Improving a nanobody against a BolA family regulator

The target is a BolA family transcriptional regulator from Gammaproteobacteria.

Target sequence: MSIQQSINASLKESFNPTELIIKNQSHLHKNHDEYRENSHFSVTIVSKCFEGISRINRHKMVYNSLRALLKKNIHALKIKAMTPQEYS

Starting nanobody (VHH), numbered sequentially along the chain: QVQLVEYGGGSVQAGGYLRLSCVASGSTFTIIYTGWYRQAPGKERELVASITDDGSTDYADSVKGRFTISRDNAKNTVYLQMNSLKPEDTAVYYCAALVFRDELGAYWGQGTQVTVSS

A model of the two together, with the target as the first chain:
């Protein structure tokens, strides 16, 4: 299972998101170590689970859901967690 | 803009010790996770030890009992105490952090060489 597939599966199970957008953006970065495939992921996750939760705490929730993956694959990763109201 | 810088690398005889430091600097940020990674020539980068903002730690099996990760929040510094060093610990050691400002992002240091001779 690719890292992108693993992120997708974990976040769907944990948050039942209304939107989940995962982009591999390695080709857009110019640092030598950032040209590796799968090294620059941008993740947008939209879920009702984040309603009433501070921005830092919802990002901690996402980190905890991906803990094992992030420890092994922490390369220029960017995560944005939003409520459905913030997304629309 | 968060910048991570590693200190404390060098050469040591087998059985020796080193302490690495990862110093974080920049404007307002919150660090959620810091990990020490290493990469030997011709090998993939591997996690050595990690610490989260709640104090939870994790270690690779190959370093358990020999390495200790710790954090000094007043100095924005994470340490890796490496005891009982072995030639197979020879690698470039990197710190990496997951940092929150307005979204969660990863940052890496440039690395510090550790060489353990028999």
């Amino acid at each position: 299972m690719s890292i992108q597939q693993s992120i997708n599966a974990s976040l769907k199970e944990s948050f039942n998101p209304t939107e989940l957008i995962i982009k591999n953006q390695s080709h857009l970065h110019k640092n030598h170590d950032e040209y590796r495939e799968n090294s620059h992921f941008s993740v947008t996750i939209v879920s009702k689970c984040f309603e009433g939760i501070s921005r830092i705490n919802r990002h901690k929730m996402v980190y905890n859901s991906l803990r094992a993956l992030l420890k092994k694959n922490i390369h220029a990763l960017k995560i944005k967690a939003m409520t459905p109201q913030e997304y629309s | 803009q968060v910048q991570l810088v590693e200190y404390g690398g060098g050469s040591v005889q087998a059985g020796g010790y080193l302490r690495l430091s990862c110093v974080a600097s920049g404007s307002t940020f919150t660090i959620i996770y810091t990990g020490w990674y290493r990469q030997a020539p011709g090998k993939e980068r591997e996690l050595v030890a990690s610490i989260t903002d709640d104090g939870s730690t994790d270690y690779a099996d190959s370093v358990k009992g020999r390495f200790t990760i710790s954090r000094d929040n007043a100095k924005n510094t994470v340490y890796l105490q490496m005891n009982s060093l072995k030639p197979e610990d020879t690698a470039v050691y990197y710190c990496a952090a997951l940092v929150f400002r307005d979204e969660l992002g990863a940052y890496w240091g440039q690395g510090t060489q550790v060489t353990v001779s028999s």

Every structure and binding effect described here is a computational prediction, with no experimental measurement behind it.

The first mutant combines I32->V in the nanobody's CDR1 with L104->I in CDR3, and it ranks far lower than the starting design. Originally, I32 rests against target K60 and Y63, while L104 lies against target H59 and I79 and forms a backbone-to-backbone hydrogen bond with I79. Both mutations look mild, since one removes a carbon and the other moves a branch closer to the backbone. Yet the mutant has no reliable predicted pose, so its contacts cannot tell us which change is responsible. The starting design remains the current lead.

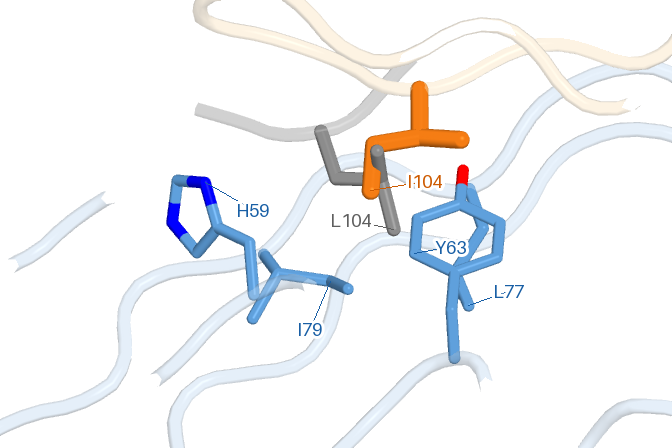
L104->I is shown with the old side chain in gray, the new one in orange, and target H59, Y63, L77 and I79 in blue. Each close-up shows one of several predicted models, with close polar atoms joined by dashes; some don't hold up in repeat predictions, and the text doesn't count them.

L104->Q, made alone, also ranks far lower. Glutamine puts a polar amide where leucine offers a hydrocarbon surface to target H59 and I79. The resulting complex is too uncertain to inspect, but a reasonable inference is that this spot suits a nonpolar side chain, because burying an amide is costly unless it finds hydrogen bond partners.

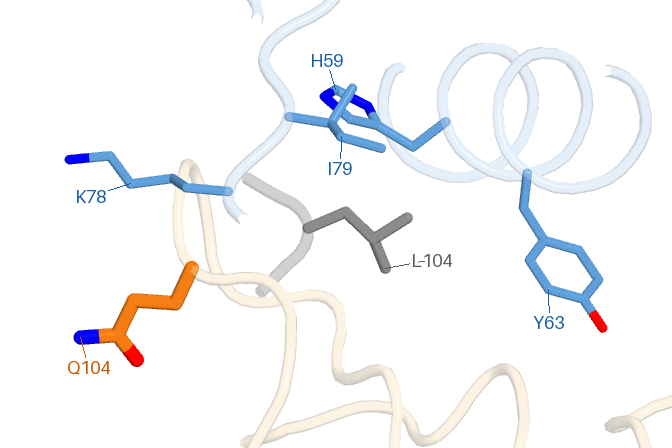
L104->Q is laid onto the starting pose, beside target H59, Y63, K78 and I79.

With I32->Q, the nanobody again falls far below the current lead. Isoleucine can fit against the ring of target Y63 and the hydrocarbon stem of target K60, both on a helix. Glutamine probably matches those surfaces less well, although there is no dependable pose to confirm it.

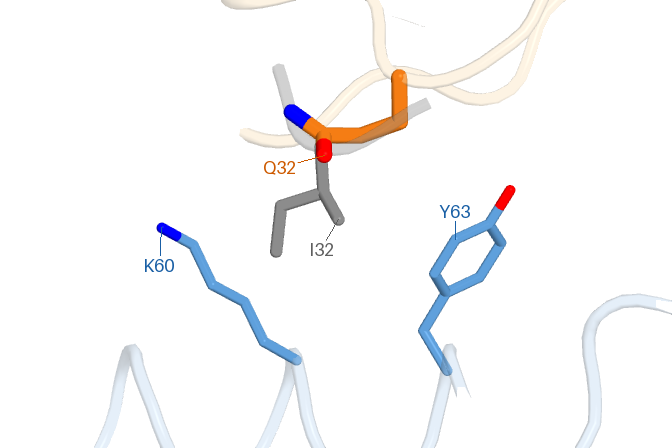
I32->Q is shown with target K60 and Y63.

The CDR3 mutation F100->S ranks far higher. Phenylalanine spreads across target R55, I56 and H59, whereas serine touches only H59 and hydrogen bonds to it. Other nanobody residues adjust: I32 gains contact with target I56 and H59, and the L104 backbone gains a hydrogen bond to H59, though Y37 no longer leans on target K71. The smaller side chain may let both loops settle against the helix, which suggests that a large residue can touch a lot of surface and still be in the way. This mutant becomes the current lead.

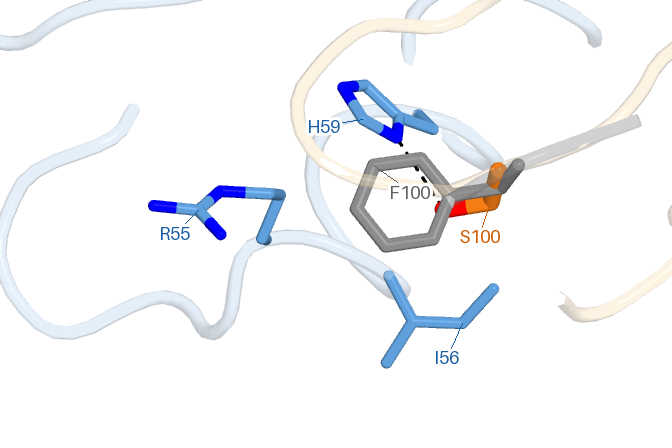
F100->S is shown with target R55, I56 and H59.

Shrinking the same position further, with S100->G, gives a much lower rank. Glycine only grazes target I56 and H59, and the serine's hydrogen bond is gone. Farther along CDR3, A106 loses contact with target A76 and L77, including its backbone bond to L77. Losing the hydroxyl while adding backbone flexibility may unsettle the whole loop, and S100 stays.

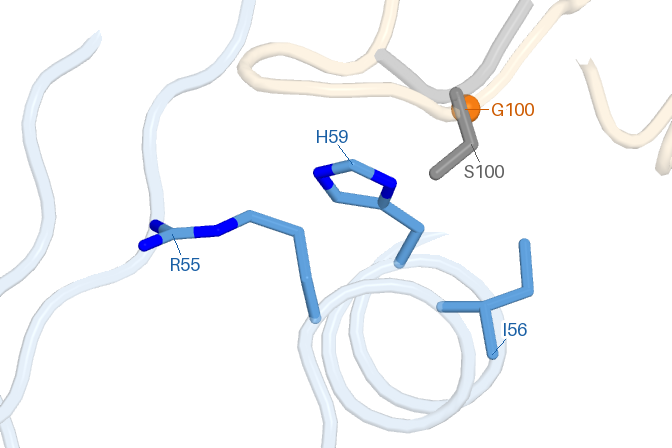
S100->G appears beside target R55, I56 and H59.

In CDR1, Y33->W ranks higher than the current lead. The tyrosine in that design touches target Y63. Tryptophan keeps this contact, adds a hydrogen bond to Y63 and extends to target L70 and I74, so its larger ring system seems well suited to this mostly hydrophobic patch. Elsewhere, nanobody L47 gains a backbone bond with target K71, A106 meets target I74, and W108 meets target N73. In exchange, D58 gives up its salt bridge to target K71, and A106 no longer nestles against target A76 and L77. W33 is carried forward with S100.

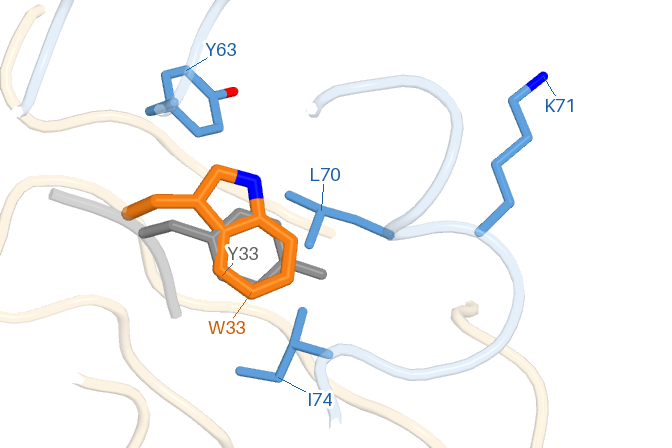
Y33->W is shown among target Y63, L70, K71 and I74.

S100->Y ranks far lower than this new lead. Tyrosine covers target R55, I56 and H59, as the original phenylalanine does, and lacks the serine's hydrogen bond to H59. Meanwhile, nanobody I32, W33 and T52 lose their respective contacts with target H59, L70 and Y63. This supports the idea that a bulky ring at position 100 holds neighboring loops away from the target.

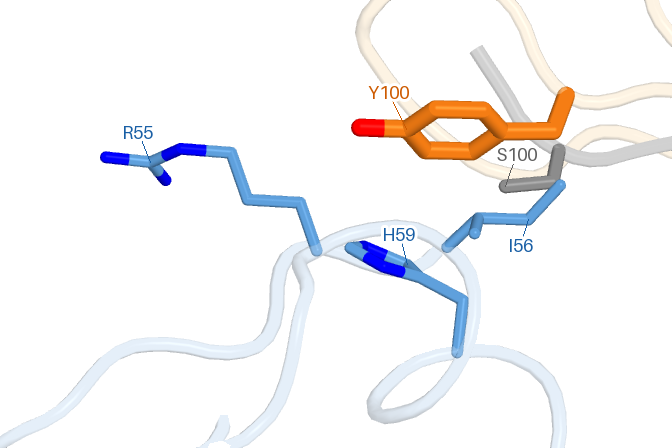
S100->Y is drawn with target R55, I56 and H59.

The pair I32->V and L104->I, now made in the lead carrying W33 and S100, once more ranks far lower. In that lead, I32 touches target H59 and K60. L104 sits against target H59, V62 and I79, with its backbone bonded to H59 and I79. The mutant cannot be placed on the target with confidence. As both replacements are still hydrophobic, exact shape probably matters at one or both positions.

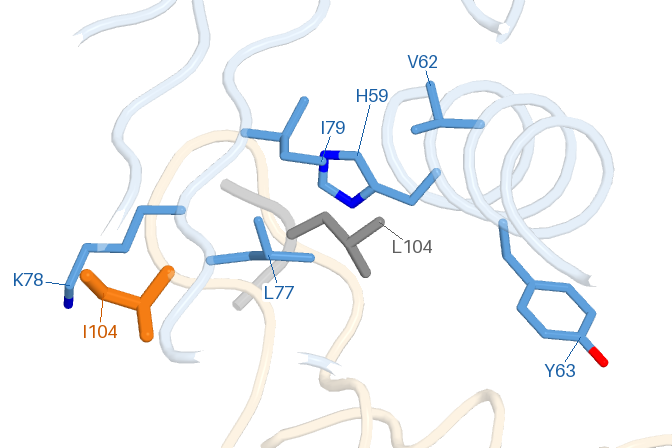
L104->I is overlaid on the current lead's pose, with target H59, V62, Y63, L77, K78 and I79.

Combining S100->R with A106->D in CDR3 sends the rank far lower. S100 normally bonds to target H59, while A106 touches target I74 and pairs with the backbone of target L77. No trustworthy pose emerges, and either mutation could be at fault. Arginine would bring bulk and positive charge near target R55, and aspartate would place a charge beside hydrophobic residues.

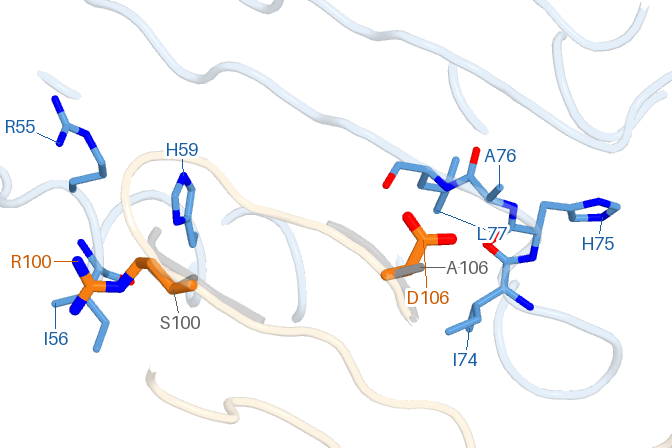
S100->R and A106->D are laid onto the current lead's pose, near target R55, I56, H59, I74 and L77.

A mutant with I32->T and R101->E likewise ranks far below the current lead. Threonine touches target I56 in place of H59 and K60, and nanobody L47 loses its backbone bond with target K71. In CDR3, position 101 only brushes target R55 and H59, whichever charge it carries. The contacts point more toward the loss of isoleucine, but the charge reversal cannot be excluded.

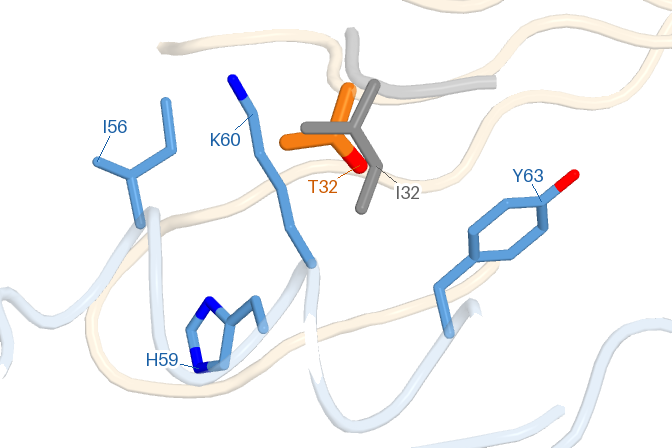
I32->T is shown with target I56, H59, K60 and Y63.

L104->Q together with A106->T ranks far lower as well. Both positions lie in the stretch of CDR3 whose backbone pairs with the target strand at I79 and L77, and the mutant's placement is too uncertain to yield new contacts. Since L104->Q alone is very damaging in the starting design, this result says little about threonine at 106.

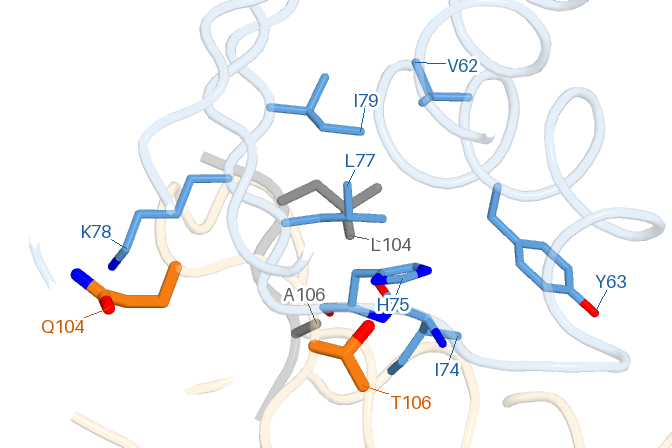
L104->Q and A106->T are overlaid on the current lead's pose, near target V62, Y63, I74, L77 and I79.

The CDR3 pair D102->E and A106->L ranks higher. Aspartate at 102 forms a salt bridge with target R55, whereas glutamate only skims R55 and H59. Leucine at 106 retains alanine's contact with target I74 and its backbone bond with target L77. The backbone bonds from nanobody L47 to target K71 and from L104 to target H59 disappear, as does the contact of W108 with target N73. Leucine may cover I74 more fully, but the contacts do not readily explain the gain, and neither mutation is tested alone. Both join W33 and S100 in the current lead.

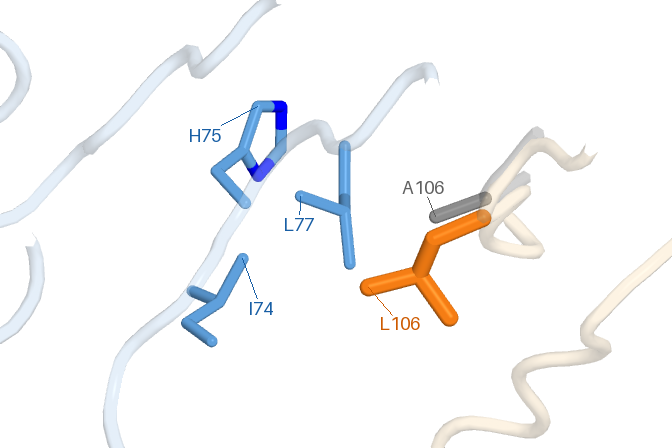
A106->L is shown beside target I74, H75 and L77.

Making S100->T and L106->F together gives a far lower rank. Threonine keeps the hydrogen bond to target H59 and also touches target I56. Phenylalanine keeps leucine's interactions and adds packing against target L70 and L77, while the L104 backbone regains its bond to target H59. These added contacts do not account for the drop. Crowding at either enlarged side chain is possible, and touching more of the target evidently does not guarantee a better design.

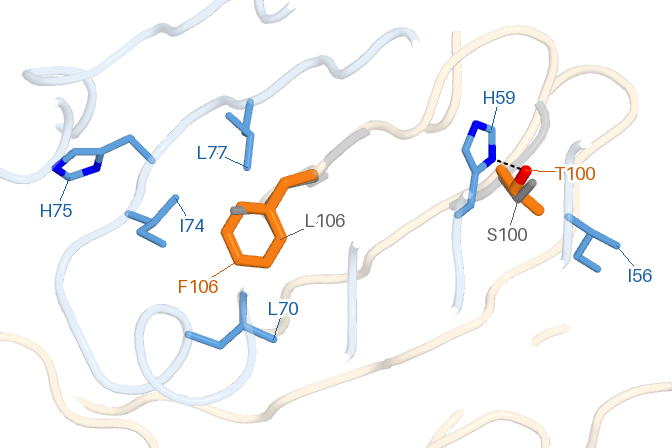
S100->T and L106->F are drawn with target I56, H59, L70, I74, H75 and L77.

In CDR2, D53->I leaves the rank about the same. A salt bridge to target K60 gives way to nonpolar contact with the same residue. Lysine has both a charged tip and a hydrocarbon stem, so the two interactions may be of similar value here. The current lead keeps D53.

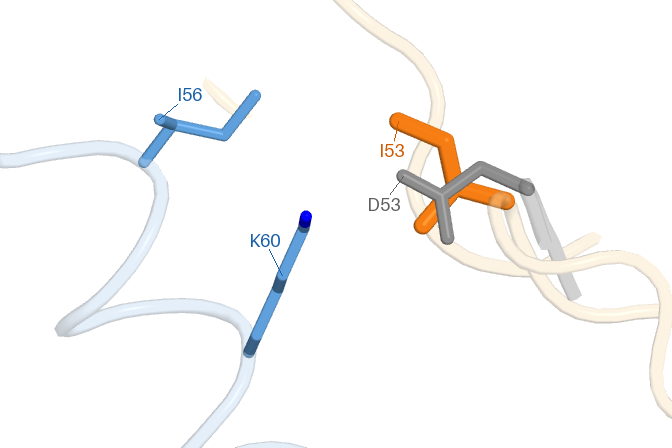
D53->I appears with target I56 and K60.

R101->K ranks roughly level with the current lead. Arginine makes only glancing contact with target R55 and H59, and the lysine mutant forms a hydrogen bond to R55 through its backbone. The charge is conserved and neither side chain is much engaged, which may explain the lack of change. R101 is retained.

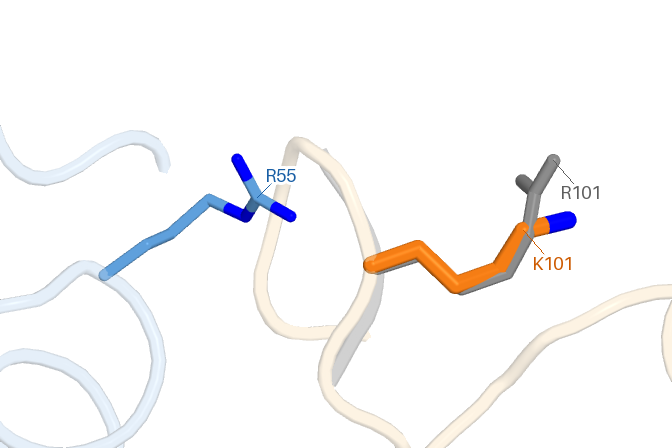
R101->K is shown next to target R55.

With L104->S in CDR3, the mutant ranks far lower. Leucine rests against target H59 and V62 and pairs its backbone with target I79. Serine keeps the H59 contact and the backbone bond but no longer reaches V62. The nanobody also shifts on the target: its W33 and T52 lose their packing against target Y63, and its L98 parts from target L70. Leucine's nonpolar bulk probably helps hold the whole nanobody in position, which the backbone bond alone seems unable to do. The current lead keeps L104.

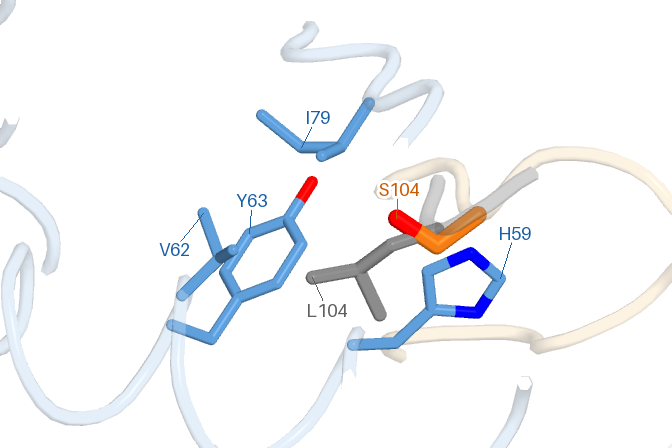
L104->S is drawn with target H59, V62, Y63 and I79.

E102->M makes little difference to the rank. Methionine lies against target R55, where glutamate scarcely reaches R55 or H59. Exchanging a charge for a nonpolar contact with so little effect suggests a tolerant position at the edge of the interface, and the mutation is not adopted.

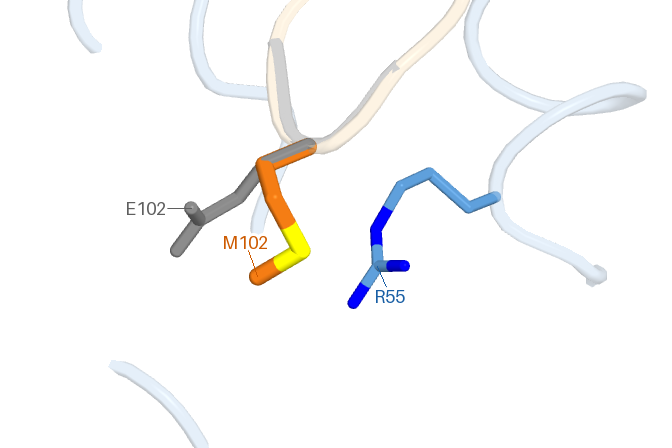
E102->M is shown next to target R55.

The best design overall carries Y33->W, F100->S, D102->E and A106->L. It ranks far higher than the starting nanobody, and its interface is predicted with confidence.

Final sequence: QVQLVEYGGGSVQAGGYLRLSCVASGSTFTIIWTGWYRQAPGKERELVASITDDGSTDYADSVKGRFTISRDNAKNTVYLQMNSLKPEDTAVYYCAALVSREELGLYWGQGTQVTVSS

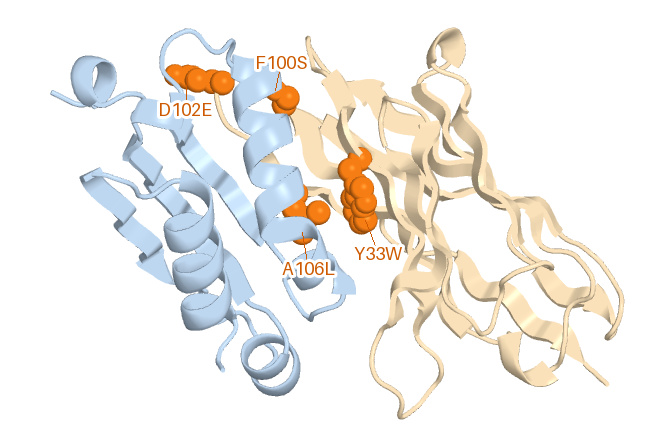
The final complex is shown with the target in pale blue, the nanobody in pale orange, and the side chains of W33, S100, E102 and L106 as orange spheres.

The predictions favor a binder that fits closely against the target helix bearing H59, K60 and Y63 while pairing its CDR3 backbone with the target strand at L77 and I79. On the helix side, they favor isoleucine at nanobody position 32 and a small hydrogen bonding side chain, serine, at 100, facing target H59. Tryptophan is preferred at 33, where it joins nanobody L98 in covering target Y63 and L70.

Along the strand, leucine at nanobody position 104 is favored for its fit against target H59 and V62. Leucine also suits 106, beside target I74, although its benefit is seen only together with E102. Nanobody E103 adds a modelled salt bridge to target K80, and framework Y37 and W108 bond to the target backbone, but these positions are untested. Positions 53, 101 and 102 each accept a single substitution with little effect.

For predicted binding, the changes to avoid are polar side chains at 32 or 104, and aromatic rings or glycine at 100. Even conservative pairs, such as valine at 32 with isoleucine at 104, can rank far lower, so the core of this interface appears to need the appropriate shape as well as the appropriate chemistry.